A binder for this DUF2188 domain-containing protein from Actinomycetes had to cover nonpolar patches on a helix while accommodating the acidic and basic side chains between them. It also had to engage a C-terminal loop bearing a tryptophan. The structures and binding effects described here are plausible, but all were computed rather than measured.

Target sequence: MATSVTHEVWIELCSGGRAFVGQEIATRAEASAIANTWIRIARDEPDGMHETMTGSGIVVRGSAIVAVRVQKEVPRRPLAPPRDGSWL

Starting minibinder: SISPEARERLRIIAELIRNFPHSRAGKREILELVRQNEEAILSYLRRSDDPEAKAILRFIERLKREFGQ

A model of the two together, with the target as the first chain:
Amino acid sequence: MATSVTHEVWIELCSGGRAFVGQEIATRAEASAIANTWIRIARDEPDGMHETMTGSGIVVRGSAIVAVRVQKEVPRRPLAPPRDGSWL
Amino acid sequence: SISPEARERLRIIAELIRNFPHSRAGKREILELVRQNEEAILSYLRRSDDPEAKAILRFIERLKREFGQ
Repeated sequence: MATSVTHEVWIELCSGGRAFVGQEIATRAEASAIANTWIRIARDEPDGMHETMTGSGIVVRGSAIVAVRVQKEVPRRPLAPPRDGSWL
Repeated sequence: SISPEARERLRIIAELIRNFPHSRAGKREILELVRQNEEAILSYLRRSDDPEAKAILRFIERLKREFGQ
């Protein structure tokens, strides 16, 4: 099984907590796009409520977001197979 | 037959659709990425027989109607 460095994206909240909004993302470009979208939410939709990850049930108000971070992960165990995108 | 640049953008678009199917901010970001390589991306998706590619195409077409593009 091939392994590669993955990326995570998380937000810091004004409450002092943090939440993941992206995990196990294959490329920096994809992670940055997710981060940019959350920056747009914080900037342009301060009163909007947004789920942190699809299906998480954790919802944050745009005004609660104080920072968005992209960080590389170093795998500690074998990664799940890449998402199917073979048609690309 | 799709350029490496357009392929990378299409991969990003697919990821954003998965993460932000209901978010106005996500939808705007997706449309912006499509516009940057529109002919290449849409022509590739239209020619593809893959169901995922067709779902992405339908999603993009819906977004264009939603945002008046």

Initially, the binder's first two helices lay against the target helix spanning A29 to I41, while its third and fourth gathered around target W87. Each trial changed the parent sequence, the best design up to that point, and was compared with it.

In the first trial, L10V, R11Y, L16F and A25T greatly reduced predicted binding. The original side chains had rested on target W87 and L88, E30, A33 and I34, and R40 and I41, respectively. The variant had no reliable binding mode, and no single change could be blamed.

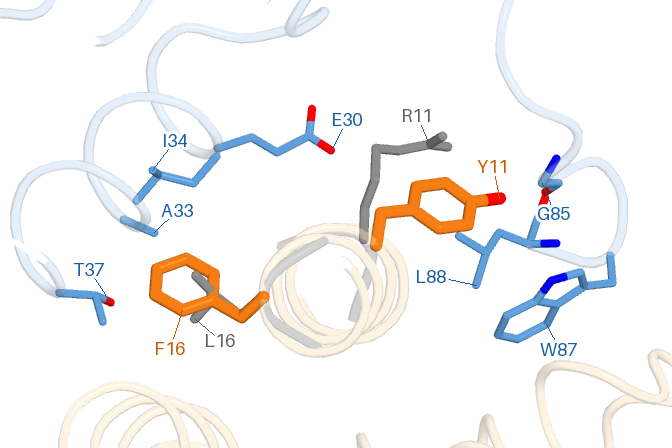
R11Y and L16F overlaid on the parent pose near target E30, A33 and I34, with old side chains gray, new ones orange and target residues blue. Throughout, dashed lines are the polar contacts of just the one model drawn; the text counts only contacts that most of the models share.

With R18L, predicted binding was far weaker. Binder R18 had hydrogen-bonded through its backbone to target T54 and sat near the like-charged R83. Leucine could have kept the bond and removed the repulsion, so these contacts did not explain why the pose became uncertain.

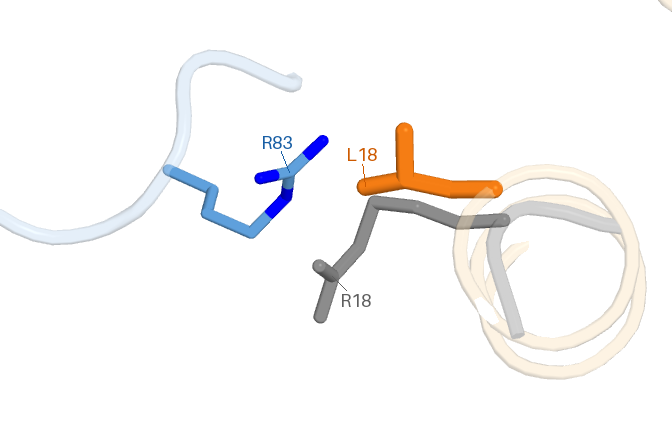
R18L overlaid on the parent pose beside target R83.

I12L was predicted to be strongly deleterious. Binder I12 had fitted against target A29 and E30, whereas its isomer gave no dependable complex. Side-chain shape, beyond hydrophobicity alone, therefore seemed to matter here.

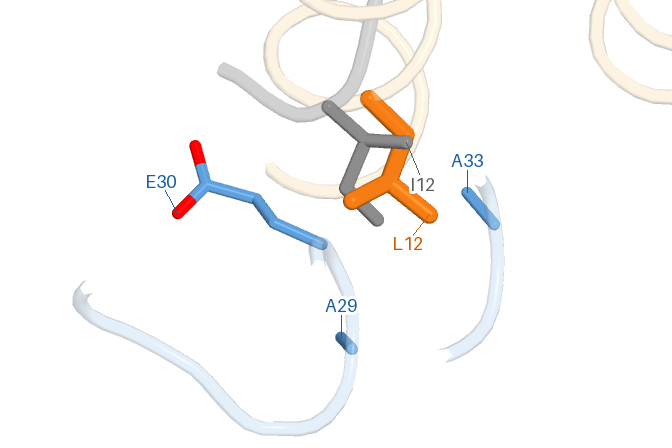
I12L with target A29, E30 and A33.

The combination L10M, R11Q, I12L and I56V ranked far lower. It altered the packing of binder L10 and I56 on target W87, and of R11 and I12 on target E30, leaving the docking unresolved. Since I12L alone had done likewise, little could be learned about the others.

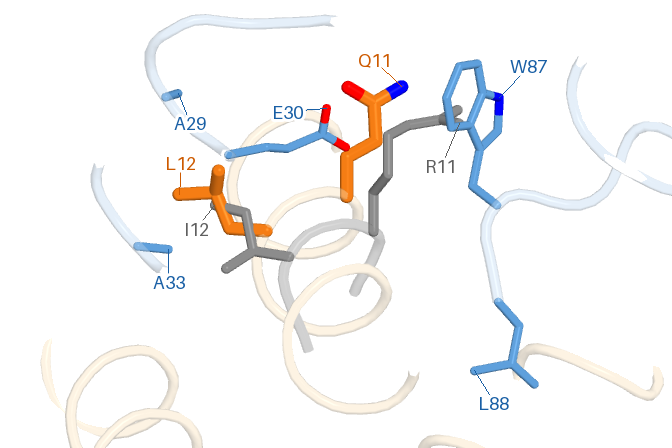
I12L and R11Q with target A29, E30 and A33.

E29R was expected to reduce affinity sharply. Binder E29, in the second helix, had formed a salt bridge with target R40. Reversing the charge presumably turned attraction into repulsion, and no convincing pose remained.

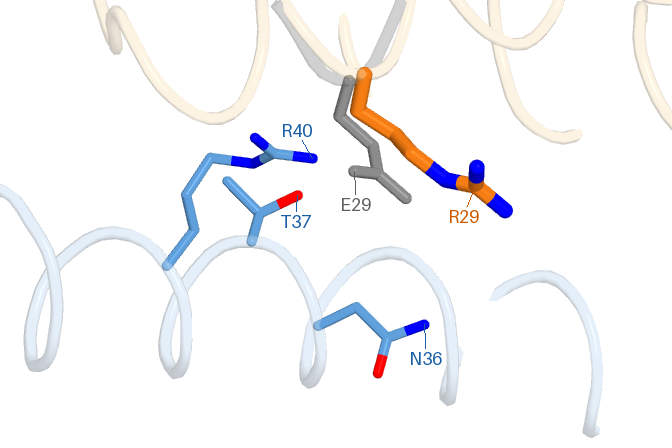
E29R overlaid on the parent pose near target N36, T37 and R40.

Predicted binding was much weaker with R18Y, N19F, R24L and L45R, and the binder could not be placed reliably. Binder R18 had bonded to target T54, N19 had lain on I34, R24 had grazed E45, and L45 had covered W87. Introducing a charge into that last nonpolar contact was one of several possible causes.

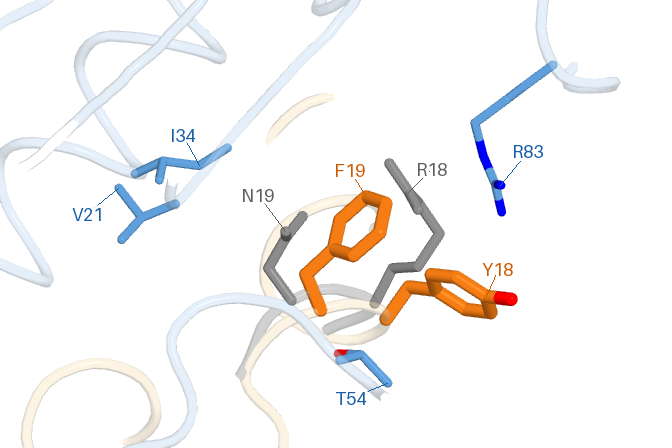
N19F and R18Y overlaid on the parent pose near target I34, T54 and R83.

E8A ranked far below the parent sequence. Binder E8, in the first helix, had only brushed target A29, too slight a contact to account for the loss of a well-defined complex.

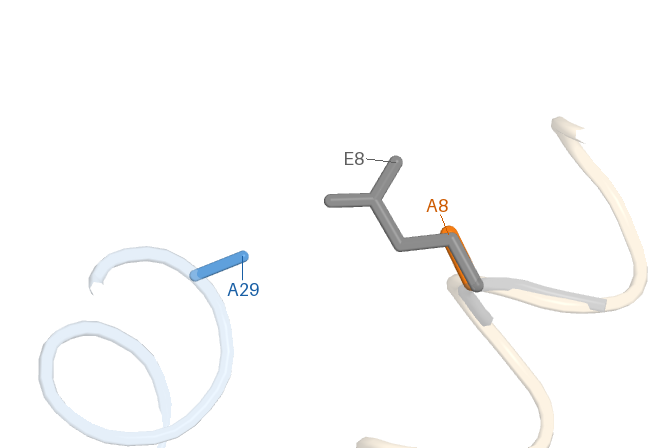
E8A overlaid on the parent pose beside target A29.

E29D improved predicted binding. Like glutamate, aspartate formed a salt bridge with target R40, but it also packed against that residue and hydrogen-bonded to target T37. The shorter side chain apparently put its carboxylate within reach of both partners. Elsewhere, binder P21 gained contact with target M53. This variant became the parent sequence.

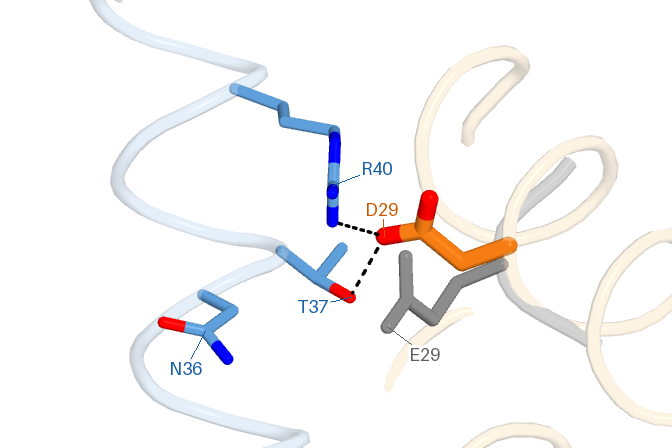
E29D with target N36, T37 and R40.

A25G was predicted to be highly deleterious. Binder A25 had made a backbone hydrogen bond to target E45, and the glycine variant lacked a credible pose. Glycine could form the same bond, so its flexibility may instead have loosened the second helix.

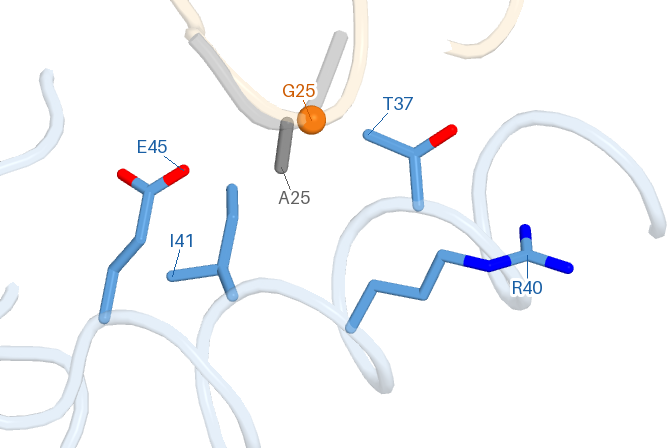
A25G overlaid on the parent pose near target R40, I41 and E45.

D50H left predicted binding essentially unchanged. Histidine in this binder loop leaned on target W87 as aspartate had, although binder E52 lost its hydrogen bond to that tryptophan. The contact evidently did not need an acid, and the parent sequence was retained.

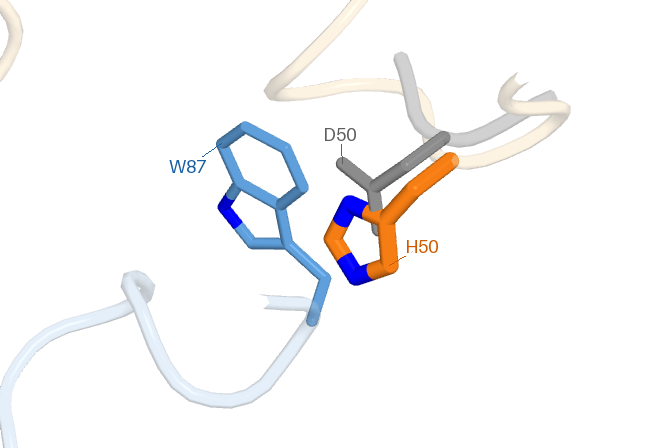
D50H beside target W87.

Together, R7F, D50W, E52W and A53Y greatly weakened predicted binding. The pose shifted, and binder F7 and Y53 lost the contacts their predecessors had made with target L88 and W87, respectively. Binder W50 moved from target W87 to R77, while W52 still touched W87 but also bonded to the L79 backbone and met P81 and P82. Binder L10 and Y44 also lost contacts with the tail, suggesting that the added bulk had disrupted its seating.

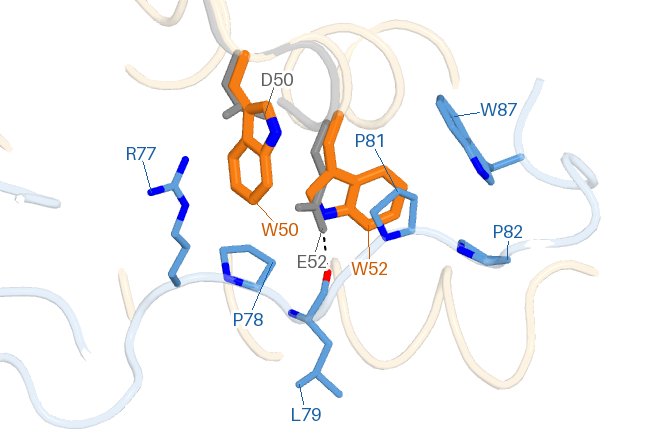
E52W and D50W with target R77, L79, P81, P82 and W87, the old binder overlaid on the new pose.

N19Q, A25Q, D29K and A53E were jointly expected to reduce affinity severely. The replaced residues had engaged target I34, E45, T37 and R40, and W87, respectively, and no trustworthy arrangement survived. Lysine facing target R40 recalled E29R, although its effect was not isolated.

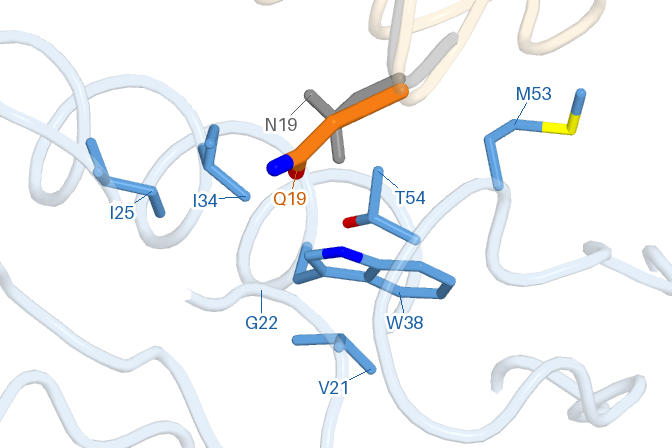
N19Q overlaid on the parent pose near target V21, I34, W38 and M53.

R28K was predicted to be neutral. Neither basic residue at this second-helix position touched the target consistently. Binder E15 lost its packing on target E30 at no apparent cost, and the change was not kept.

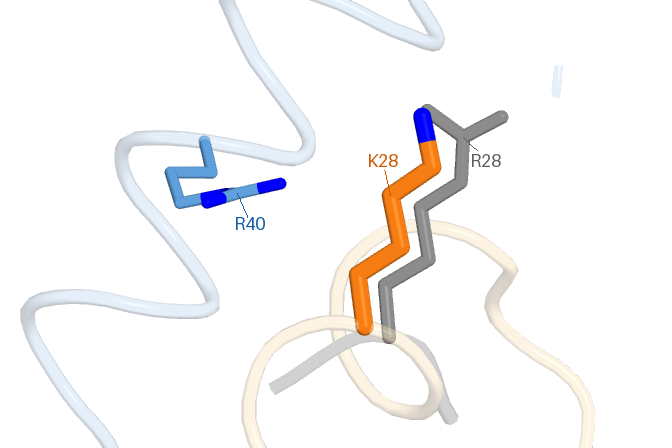
R28K with target R40.

Predicted binding stayed about the same with S48N. Unlike serine, asparagine in this binder loop reached target W87, while binder R11 traded packing on target E30 for a hydrogen bond to the L88 backbone. The new contacts brought no net benefit, so serine remained.

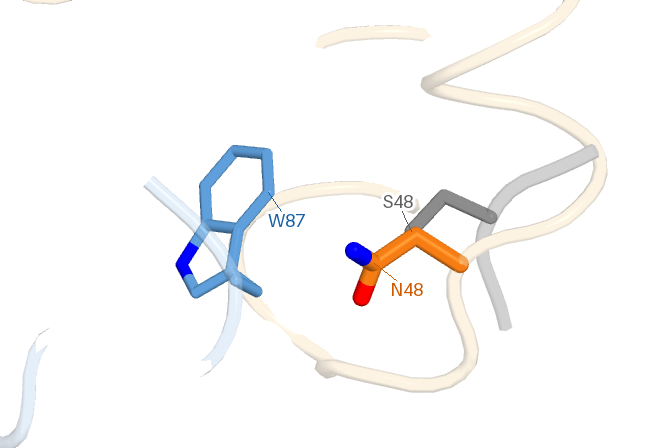
S48N beside target W87.

P21L reduced predicted binding. Proline, in the loop after the binder's first helix, had rested on target M53, but leucine found no lasting partner. A regained backbone bond from binder R18 to target T54 did not compensate. Proline's rigid ring may have helped present the loop.

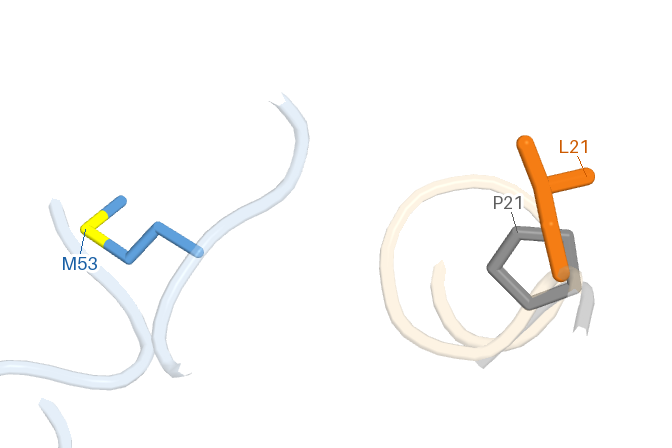
P21L beside target M53.

R7K ranked level with the parent sequence, which was retained. Lysine in the first helix reproduced arginine's packing on target L88 and its hydrogen bond to that residue's backbone. Either long, basic side chain appeared adequate at the target's C-terminus.

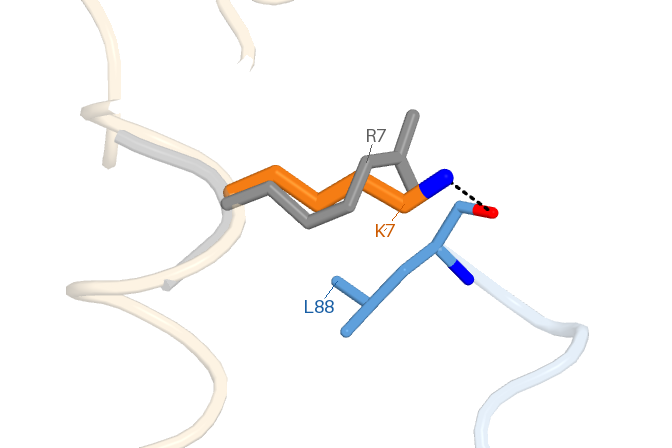
R7K beside target L88.

For A53R, predicted binding was far weaker. Binder A53, in the fourth helix, had sat against target W87, and arginine left the binding mode in doubt. Together with the tyrosine and glutamate variants, this suggested little room beside the indole ring.

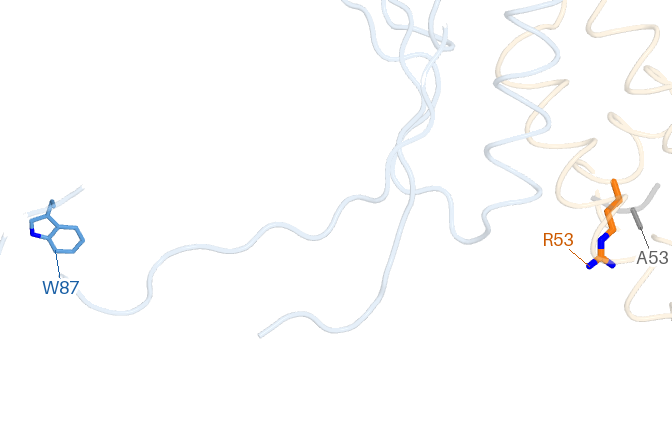
A53R beside target W87.

E15I, N19M, E38P and Y44A were together expected to enhance affinity. Binder I15 kept glutamate's packing on target E30 and I34, added D84, and removed a negative charge near E30. Binder M19 preserved the contact with target I34, and position 38 remained off the interface. Binder A44 scarcely reached target W87, giving up tyrosine's packing on the tail and its hydrogen bond to the W87 backbone. Elsewhere, binder E8 and A25 settled onto target A29 and I41, binder R11 and L16 lost packing, and binder E52 neared the like-charged target D84. Relief of repulsion at position 15 was a plausible but unisolated cause. All four changes entered the parent sequence.

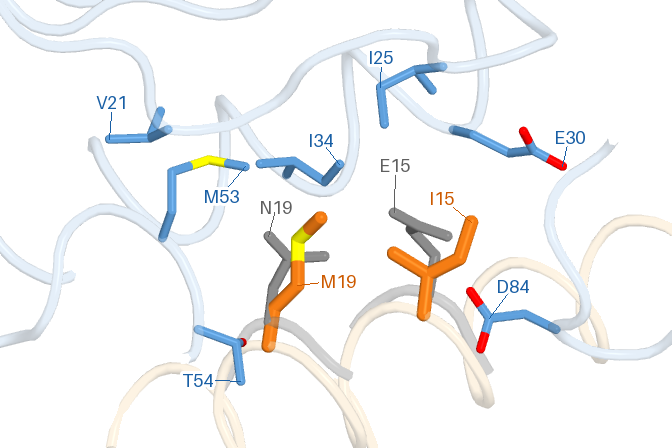
E15I and N19M with target E30, I34, M53 and D84.

With I12T, A14V, D50S and E52I, predicted binding was weaker. Binder T12 only skimmed the target helix where isoleucine had packed, and V14 exchanged marginal contacts with target D84 and G85 for one with W87. Binder S50 and I52 still met W87, but isoleucine forfeited glutamate's hydrogen bonds to W87 and the G85 backbone. These losses may have outweighed the relief of repulsion from D84 and the new contacts, including a salt bridge between binder R11 and target E30.

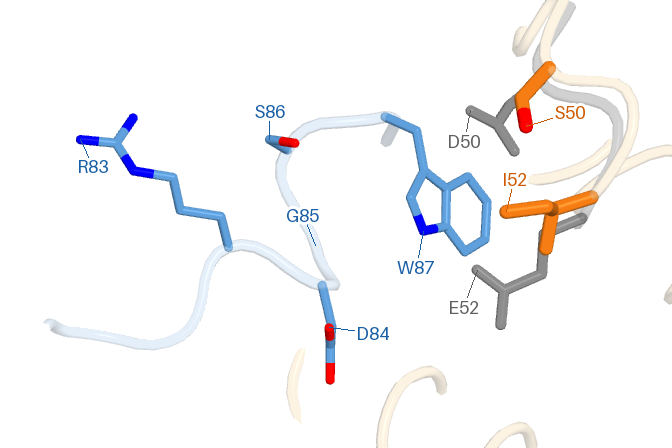
E52I and D50S with target D84, G85 and W87.

The best design thus carried E15I, N19M, D29 in place of E29, E38P and Y44A. Its predicted binding was far stronger than at the start, with a confidently modelled interface.

Final sequence: SISPEARERLRIIAILIRMFPHSRAGKRDILELVRQNPEAILSALRRSDDPEAKAILRFIERLKREFGQ

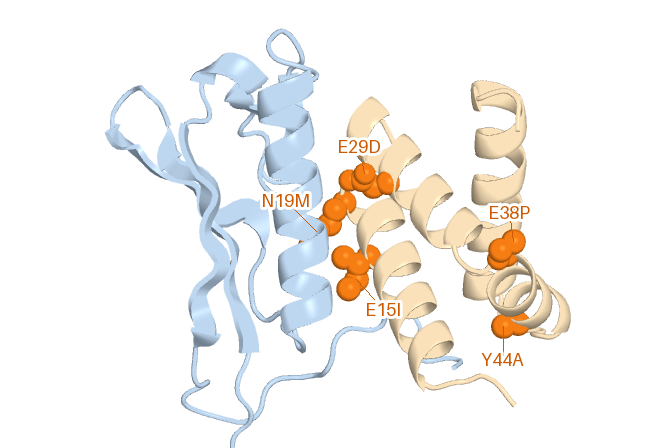
The final complex, with the target pale blue, the binder pale orange and side chains differing from the start as orange spheres.

Overall, the predictions favored a short acid at binder position 29, facing target T37 and R40, and isoleucine at 12 against target A29 and E30. The preferred design covered the rest of that helix with nonpolar binder residues I15, M19, F20 and A25, with P21 in the connecting loop. At the target's tail, it placed a long basic residue at 7 and leucine at 10 against L88, paired binder R18 with D84, and surrounded W87 with binder L45, S48, D50, E52 and a small A53. Positions 28, 48 and 50 tolerated the single substitutions tried. The predictions disfavored positive charge at 29, bulk at 53, glycine at 25, leucine at 12, 18 or 21 and, for reasons the contacts left unclear, alanine at 8.